# A Nanobody on the Helical Face of a Plasmid Stabilization Protein

## The surface under the binder

The target is a plasmid stabilization system protein from Campylobacterota, and the nanobody covers a mostly helical face of it. Leucines at 12, 24 and 27 give that face a greasy center. Around them lie the acids Asp28, Glu31 and Glu32 and the lysines Lys16 and Lys20, with Tyr7 on a neighboring strand. A binder here must cover oil and answer charge at once.

Target sequence: MVYNIQYDPKALKQLKKLDKSIALLILDGIEEFASNPVLTKIKKLKTPFDGAYRLRICDYRVVFYQEDNLMLISKIAHRKDVYI

Starting binder sequence: QVQLVESGGGLVQAGGSLRLSCAASGFTINGSGSRWYRQAPGKEREWVAAIYDSVGLTYYADSVKGRFTISRDNAKNTVYLQMNSLKPEDTAVYYCNVKKARRGRGLDDYWGQGTQVTVSA

Co-folded model of the target and the binder:
Amino acid sequence: MVYNIQYDPKALKQLKKLDKSIALLILDGIEEFASNPVLTKIKKLKTPFDGAYRLRICDYRVVFYQEDNLMLISKIAHRKDVYI
Amino acid sequence: QVQLVESGGGLVQAGGSLRLSCAASGFTINGSGSRWYRQAPGKEREWVAAIYDSVGLTYYADSVKGRFTISRDNAKNTVYLQMNSLKPEDTAVYYCNVKKARRGRGLDDYWGQGTQVTVSA
Repeated sequence: MVYNIQYDPKALKQLKKLDKSIALLILDGIEEFASNPVLTKIKKLKTPFDGAYRLRICDYRVVFYQEDNLMLISKIAHRKDVYI
Repeated sequence: QVQLVESGGGLVQAGGSLRLSCAASGFTINGSGSRWYRQAPGKEREWVAAIYDSVGLTYYADSVKGRFTISRDNAKNTVYLQMNSLKPEDTAVYYCNVKKARRGRGLDDYWGQGTQVTVSA
């Protein structure tokens, strides 16, 4: 399964605030997952984020929704700043 | 055969401009991150710039920000580095790097052979 990736404007803003080396790592990790989805790298989230998943990339967490072949990135934050 | 070939290097006076090209053959570069690196004699290779079309973002090392512009032409399967206001410290071999996402394999890492840029005082 291969996802088409879209980014919520808030997630783009979060990417722009990150250190450049971290932002590149996260972008590569999202593209890698979208091309080769490994289920052990994600966790299905519960209330209040029903229907979302969390992808782990180093100390960062990527919250996304998926439907069909779409991967919508909704949040990118450090693990200490993410309540999930 | 998968190949990245850099071109456009040469000798230029300080304050001048060069445009580097990196043409890919044997694979398409769209949908994946593209980067430029450089290595001066006796120094470690350093990252210069990156472009991620999927997010519409470009990134630059502090030493080149405001002077260099990375771009990509997917129709020509080519990544570019426009280098303006060149300085002697920009003298290096410049390398193109493309990380290609592949189904079931993650990111494959492709490198060019490099092109020499020499900036005279």

In the starting design, the binder's Tyr52, Val55 and Tyr59 covered the leucines, while its Arg35 and Asp62 formed salt bridges with the target's Asp28 and Lys20. The structures and the binding outcomes below were all predicted by a computer model; no assay measured them. Each step altered the incumbent, the best design so far.

## Glycines in the first and third loops

The first step made the change G31N in the binder's first loop. In the model, it rendered the binder no more or less sticky toward the target, so the starting design stayed the incumbent. Gly31 had only grazed the target's Glu31, and Asn31 made no lasting contact. With so little at stake before or after, a flat result is unsurprising.

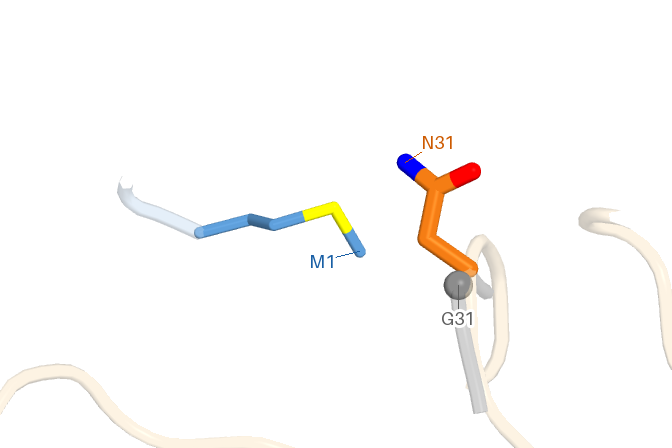
Close-up of G31N, with the old side chain in gray, the new one in orange and the target's Met1 in blue. In every panel, a dashed line is a polar contact in that particular model; some don't hold up in repeat predictions, and the text doesn't count them.

The next step, G106S, lay in the third loop. Our model estimated that it did not change binding, and the incumbent stood. Gly106 had lightly touched the target's Glu32 and Asn36; Ser106 kept only a light touch on Asn36. The backbone of the neighboring Arg105 gained a hydrogen bond to Asn36, apparently without much effect.

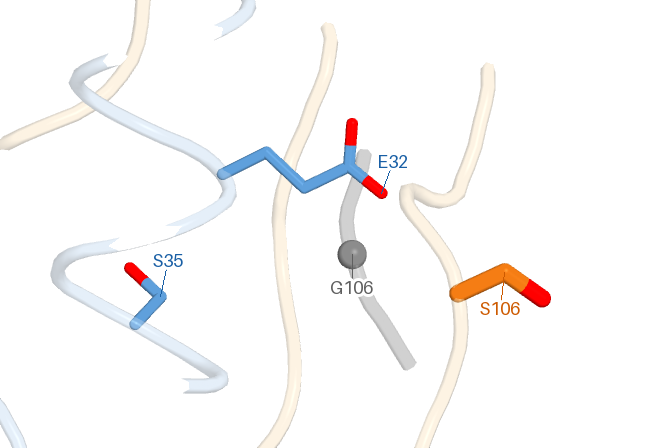
Close-up of G106S near the target's Glu32 and Ser35.

## The second loop over the leucines

Three changes came together next: Y52S + S54G in the second loop and R102I in the third. The variant was predicted to bind the target less avidly than the incumbent, which was kept. Tyr52 had lain across the target's Leu24, Leu27, Asp28 and Glu31 and hydrogen-bonded to Asp28; Ser54 had hydrogen-bonded to Glu31; Arg102 had merely brushed Ser35. The model gave no trustworthy placement for the replacements. Loss of the aromatic ring may have mattered, but the step cannot divide the blame.

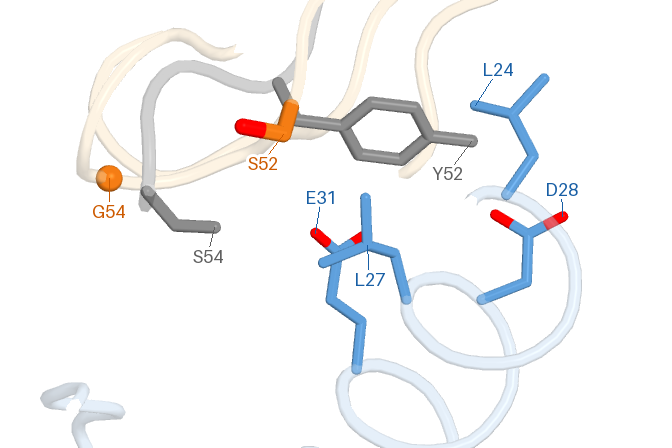
Close-up of Y52S and S54G near the target's Leu24, Leu27, Asp28 and Glu31.

A50L enlarged a small side chain in the same loop. By the model's reckoning it left the binder weaker, and the incumbent was retained. Ala50 had touched the target's Leu24 lightly. Leucine is also greasy, so polarity was not the obvious problem; its extra bulk may have been, though the new placement was too uncertain to show how.

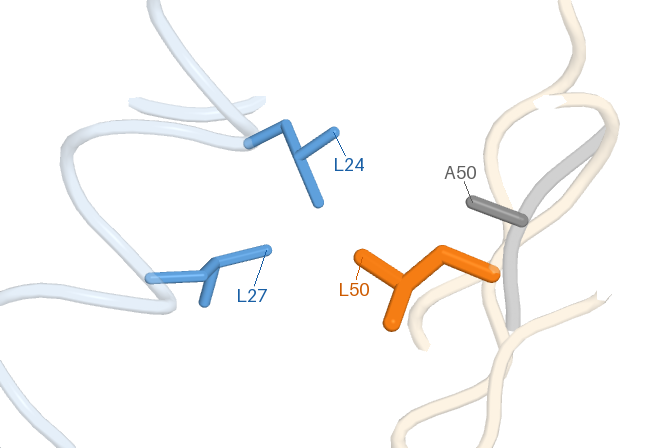
Close-up of A50L near the target's Leu24 and Leu27.

## Positions 32 and 55

S32R placed a positive charge in the first loop. Following it, the complex showed far better predicted binding, and the variant became the incumbent. Both Ser32 and Arg32 only skimmed the target's Glu31. Elsewhere, the binder's Ser54 came to pack against Ile5 and its Lys99 against Asp28. Positive charge near an acidic patch probably helped, but these modest contacts do not account for the size of the gain.

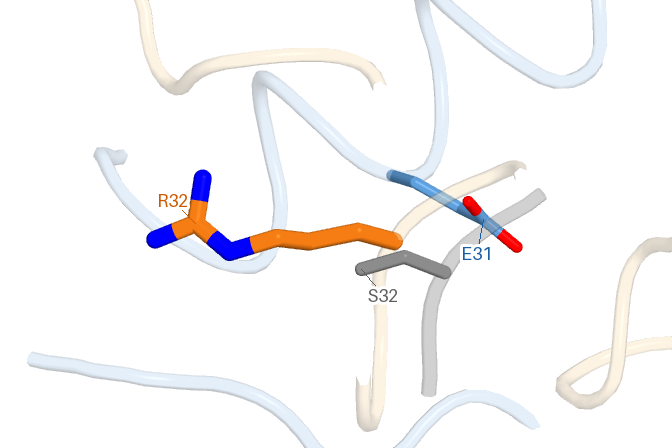
Close-up of S32R near the target's Glu31.

V55Y then put a large ring in the second loop. The binder bearing it was predicted to stick to the target far worse than the incumbent, which was kept. Val55 had packed against the target's Tyr7 and Leu27, whereas Tyr55 only grazed Leu12. The binder's Leu57 picked up Leu27, but Ala50 lost its packing on Leu24 and Ser54 its hydrogen bond to Glu31. The ring was probably too large for the space valine had filled.

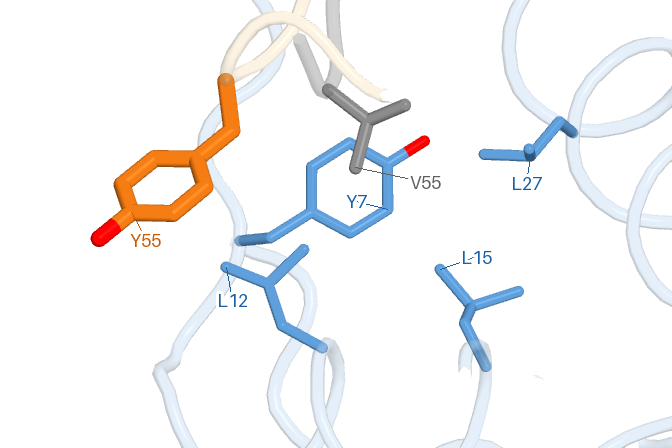
Close-up of V55Y near the target's Tyr7, Leu12, Leu15 and Leu27.

## Position 35, facing Asp28

R35S removed a charged side chain at the end of the first loop. The model expected the binder to be neither stickier nor less sticky toward the target, and the incumbent stayed. Arg35 had packed on the target's Leu24 and formed a salt bridge with Asp28; Ser35 did neither. The binder's Ala50 also lost its packing on Leu24, and its Lys65 came near the like-charged Lys20. The contacts alone do not explain why so much loss cost so little.

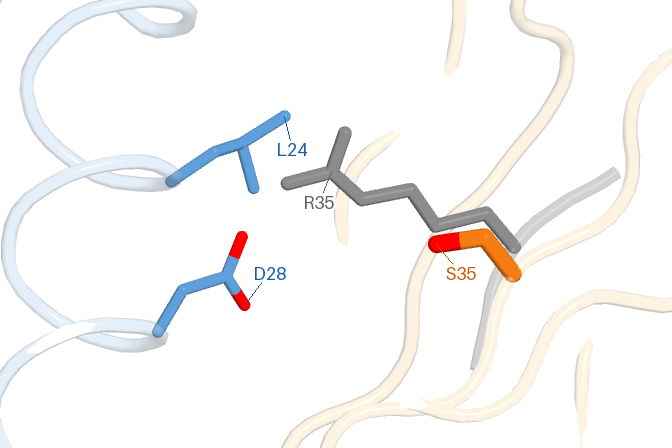
Close-up of R35S near the target's Leu24 and Asp28.

The same position was then changed by R35K. Our model estimated that this boosted binding, and the variant became the incumbent. Lys35 kept the salt bridge with the target's Asp28 but gave up the packing on Leu24. One reading fits both steps: arginine's bridge may have come at a cost in bulk, which lysine lowered while keeping the charge.

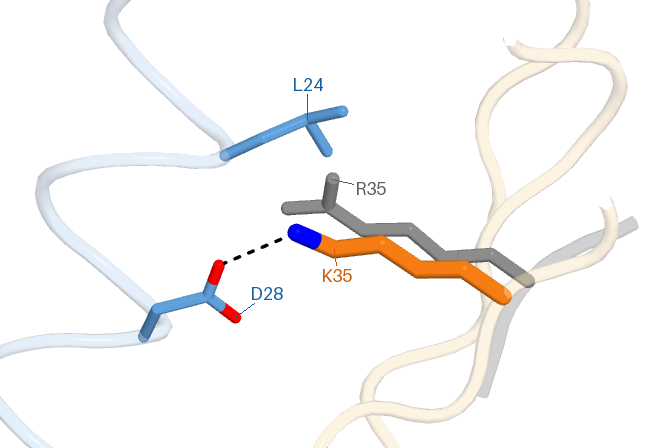
Close-up of R35K near the target's Leu24 and Asp28.

## Position 99, beside the acids

K99Y exchanged a charge for an aromatic ring in the third loop. The variant was predicted to bind the target more avidly than the incumbent, and took its place. Lys99 had packed on the target's Asp28. Tyr99 packed on both Asp28 and Glu32 and hydrogen-bonded to Glu32. Tyrosine's mix of ring and hydroxyl group plausibly suited this spot better than charge alone.

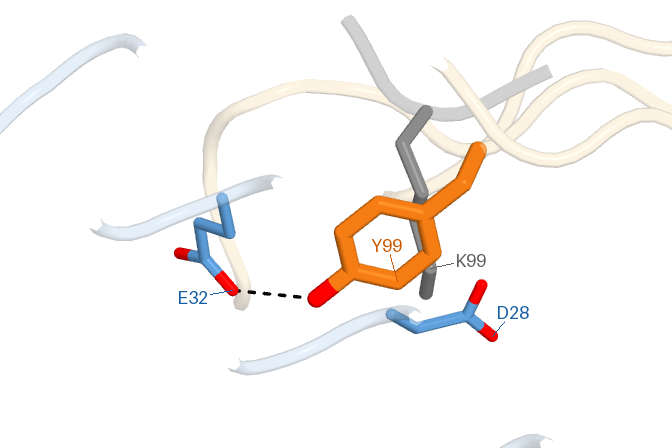
Close-up of K99Y near the target's Asp28 and Glu32.

## Positions 33 and 57

G33S gave the first loop a small polar side chain. It left the binder equally good in the model's estimate, so the incumbent remained. The backbone at 33 kept its hydrogen bond to the target's Glu31, and the serine side chain added another. Tyr99 gained packing on Glu31 and Ser35. Against that, Ala50 lost its packing on Leu24, Tyr52 a hydrogen bond to the backbone of Leu24, and Ser54 one to Glu31. Gains and losses may have roughly cancelled.

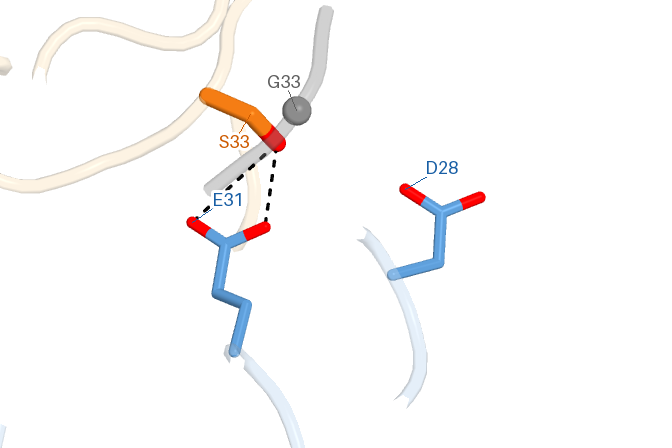
Close-up of G33S near the target's Asp28 and Glu31.

L57W enlarged a greasy side chain in the second loop. Following it, the complex showed impaired predicted binding, and the incumbent was kept. Leu57 had packed on the target's Leu15 and Lys16; Trp57 covered these and Leu12 too, while the binder's Ser54 gained a hydrogen bond to Tyr7. The listed contacts grew, so they do not explain the decline.

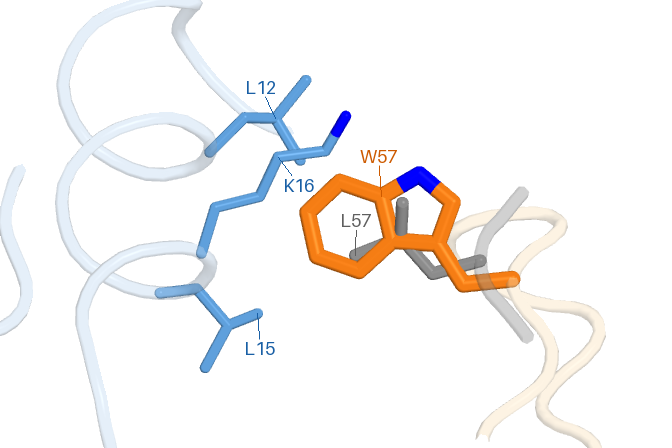
Close-up of L57W near the target's Leu12, Leu15 and Lys16.

## The first and second loops together

The next step combined G31N + G33S + V55A. The binder bearing all three was predicted to stick to the target better than the incumbent, and replaced it. Asn31 now packed on the target's Asn4 and Ile5 and hydrogen-bonded to the backbone of Ile5. Ser33 hydrogen-bonded to Glu31 through both backbone and side chain. Arg32 packed on Glu31 and reached the backbone of Tyr3 with a hydrogen bond. Ala55 kept Tyr7 but gave up Leu27, and the losses at Ala50, Tyr52 and Ser54 seen with G33S recurred. Since G33S alone had been neutral in this same background, it does not explain the gain by itself; how the other two shared it is unresolved.

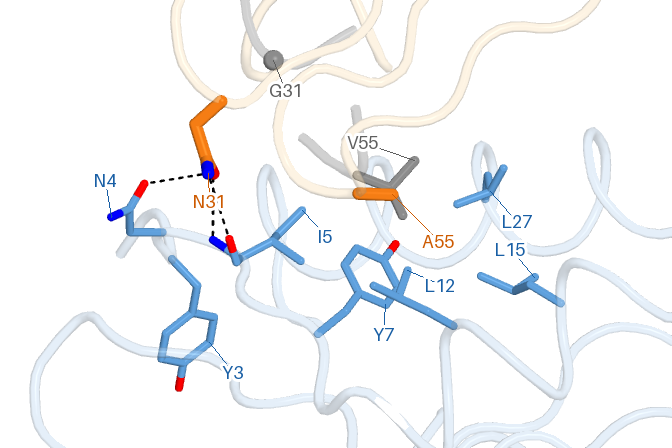
Close-up of V55A and G31N near the target's Tyr3, Asn4, Ile5, Tyr7, Leu12, Leu15 and Leu27.

## Position 102

R102Y changed a charged residue in the third loop. In the model, the binder became no more or less sticky toward the target, and the incumbent stayed. Arg102 had only brushed the target's Asn36, and Tyr102 held no lasting contact, so little was there to lose.

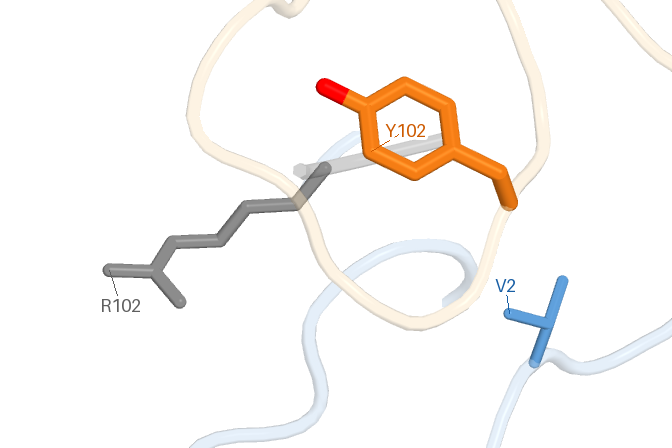
Close-up of R102Y near the target's Val2, with the old binder laid onto the new pose.

## The loops revisited

S33T added a single methyl group in the first loop. Our model estimated that it greatly diminished binding, and the incumbent was kept. Thr33 retained the side-chain hydrogen bond to the target's Glu31 but lost the backbone one. Asn31 lost Asn4 and the backbone of Ile5, and Arg32 lost the backbone of Tyr3; a new hydrogen bond from Ser54 to Glu31 did not make up for this. The added bulk may have disturbed the loop.

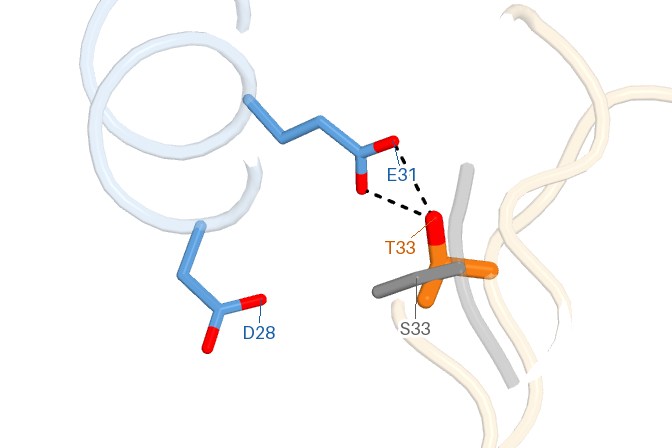
Close-up of S33T near the target's Asp28 and Glu31.

N31L + Y52L + S54T altered both loops at once. The variant was predicted to bind the target far less avidly than the incumbent, which stayed in place. Leu31 kept the target's Asn4 but lost Ile5. Leu52 packed on Tyr7 and Leu27, giving up Leu24, Glu31 and both packing and hydrogen bonding with Asp28. Thr54 lost Ser54's packing on Ile5 and Tyr7. Arg32 gained Ile5, while Ala55, Leu57 and Tyr59 each lost a contact. Leucine side chains cannot hydrogen-bond, which probably contributed, but the three effects cannot be separated.

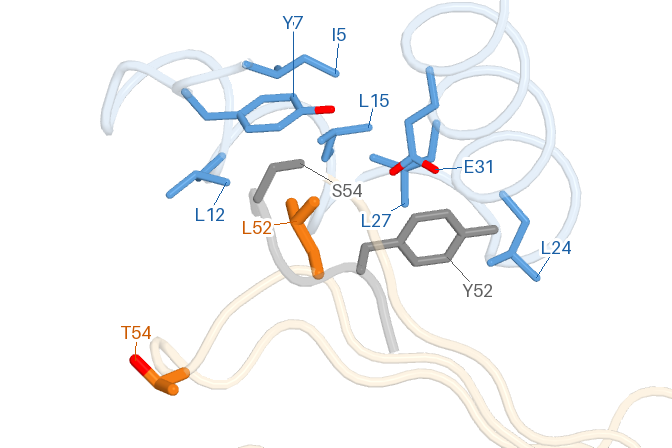
Close-up of Y52L and S54T near the target's Ile5, Tyr7, Leu12, Leu15, Leu24, Leu27 and Glu31.

## Position 59, over the helix

Y59M replaced a ring in the second loop with a flexible chain. It left the binder far weaker by prediction, and the incumbent held. Tyr59 had packed on the target's Lys20, Ala23, Leu24 and Leu27; Met59 kept only Lys20 and Leu24. Asn31 and Arg32 also lost the contacts with Asn4, Ile5 and Tyr3 that S33T had cost them. Methionine is greasy too, so the missing ring is a likely reason.

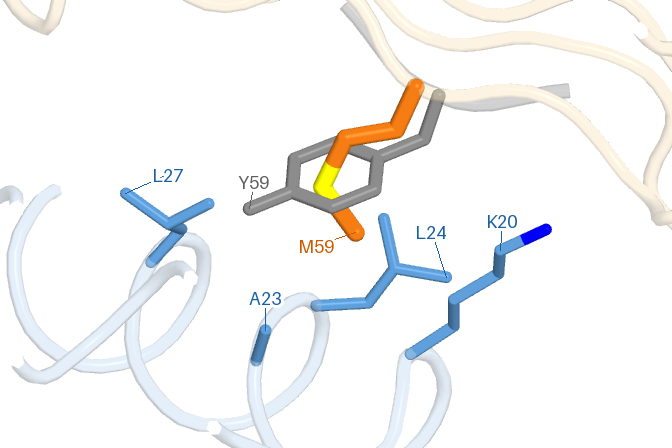
Close-up of Y59M near the target's Lys20, Ala23, Leu24 and Leu27.

## Position 107, beside Glu32

L107V trimmed a greasy side chain in the third loop. Following it, the complex showed unchanged predicted binding, and the incumbent stayed. Leu107 had packed on the target's Glu32; Val107 made no steady contact. A greasy side chain against an acid was probably contributing little.

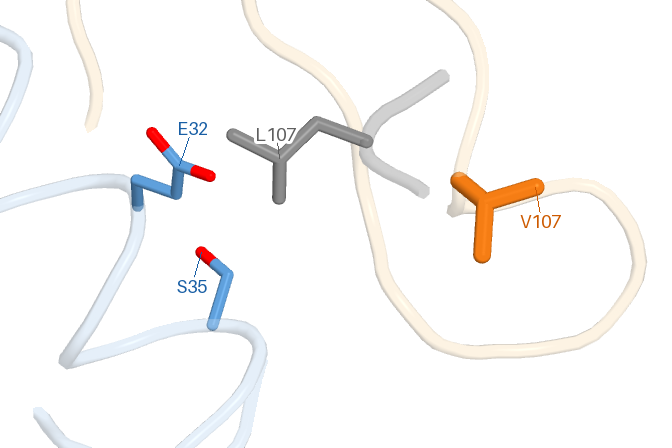
Close-up of L107V near the target's Glu32 and Ser35.

The overall best was therefore the design carrying G31N + S32R + G33S + R35K + V55A + K99Y, predicted to bind far better than the start.

Final binder sequence: QVQLVESGGGLVQAGGSLRLSCAASGFTINNRSSKWYRQAPGKEREWVAAIYDSAGLTYYADSVKGRFTISRDNAKNTVYLQMNSLKPEDTAVYYCNVYKARRGRGLDDYWGQGTQVTVSA

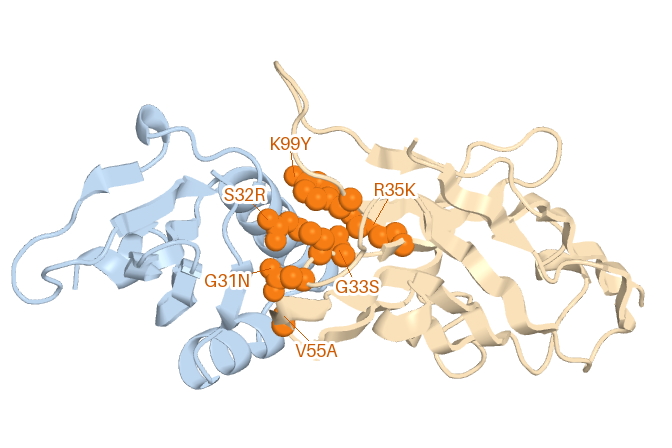
The whole final complex, with the target in pale blue, the binder in pale orange and the side chains that differ from the start as orange spheres.

## What this target wants from a binder

The predictions favor an aromatic ring at binder position 59, over the target's Lys20, Ala23, Leu24 and Leu27. Tyrosine at 52 looks similarly valuable over Leu24, Leu27 and Asp28, though it was only ever replaced alongside other residues. Near the target's acids, they favor arginine at 32, lysine at 35 and tyrosine at 99.

Size needs restraint. Leucine at 50, tyrosine at 55 and tryptophan at 57 were all predicted to do harm, so small residues at 50 and 55 and leucine at 57 are the safer choices. Serine suits 33, where threonine was strongly disfavored. Asparagine at 31 was neutral alone in the starting design and part of a later gain, so its worth seems to depend on its surroundings. Positions 102, 106 and 107 tolerated the single changes tried and appear to carry little of the interface.

The broader lesson is to cover the leucines with well-fitted rings, answer the acids with positive charge or hydrogen bonds, and not assume that a larger side chain, or a longer list of contacts, will bring stronger predicted binding.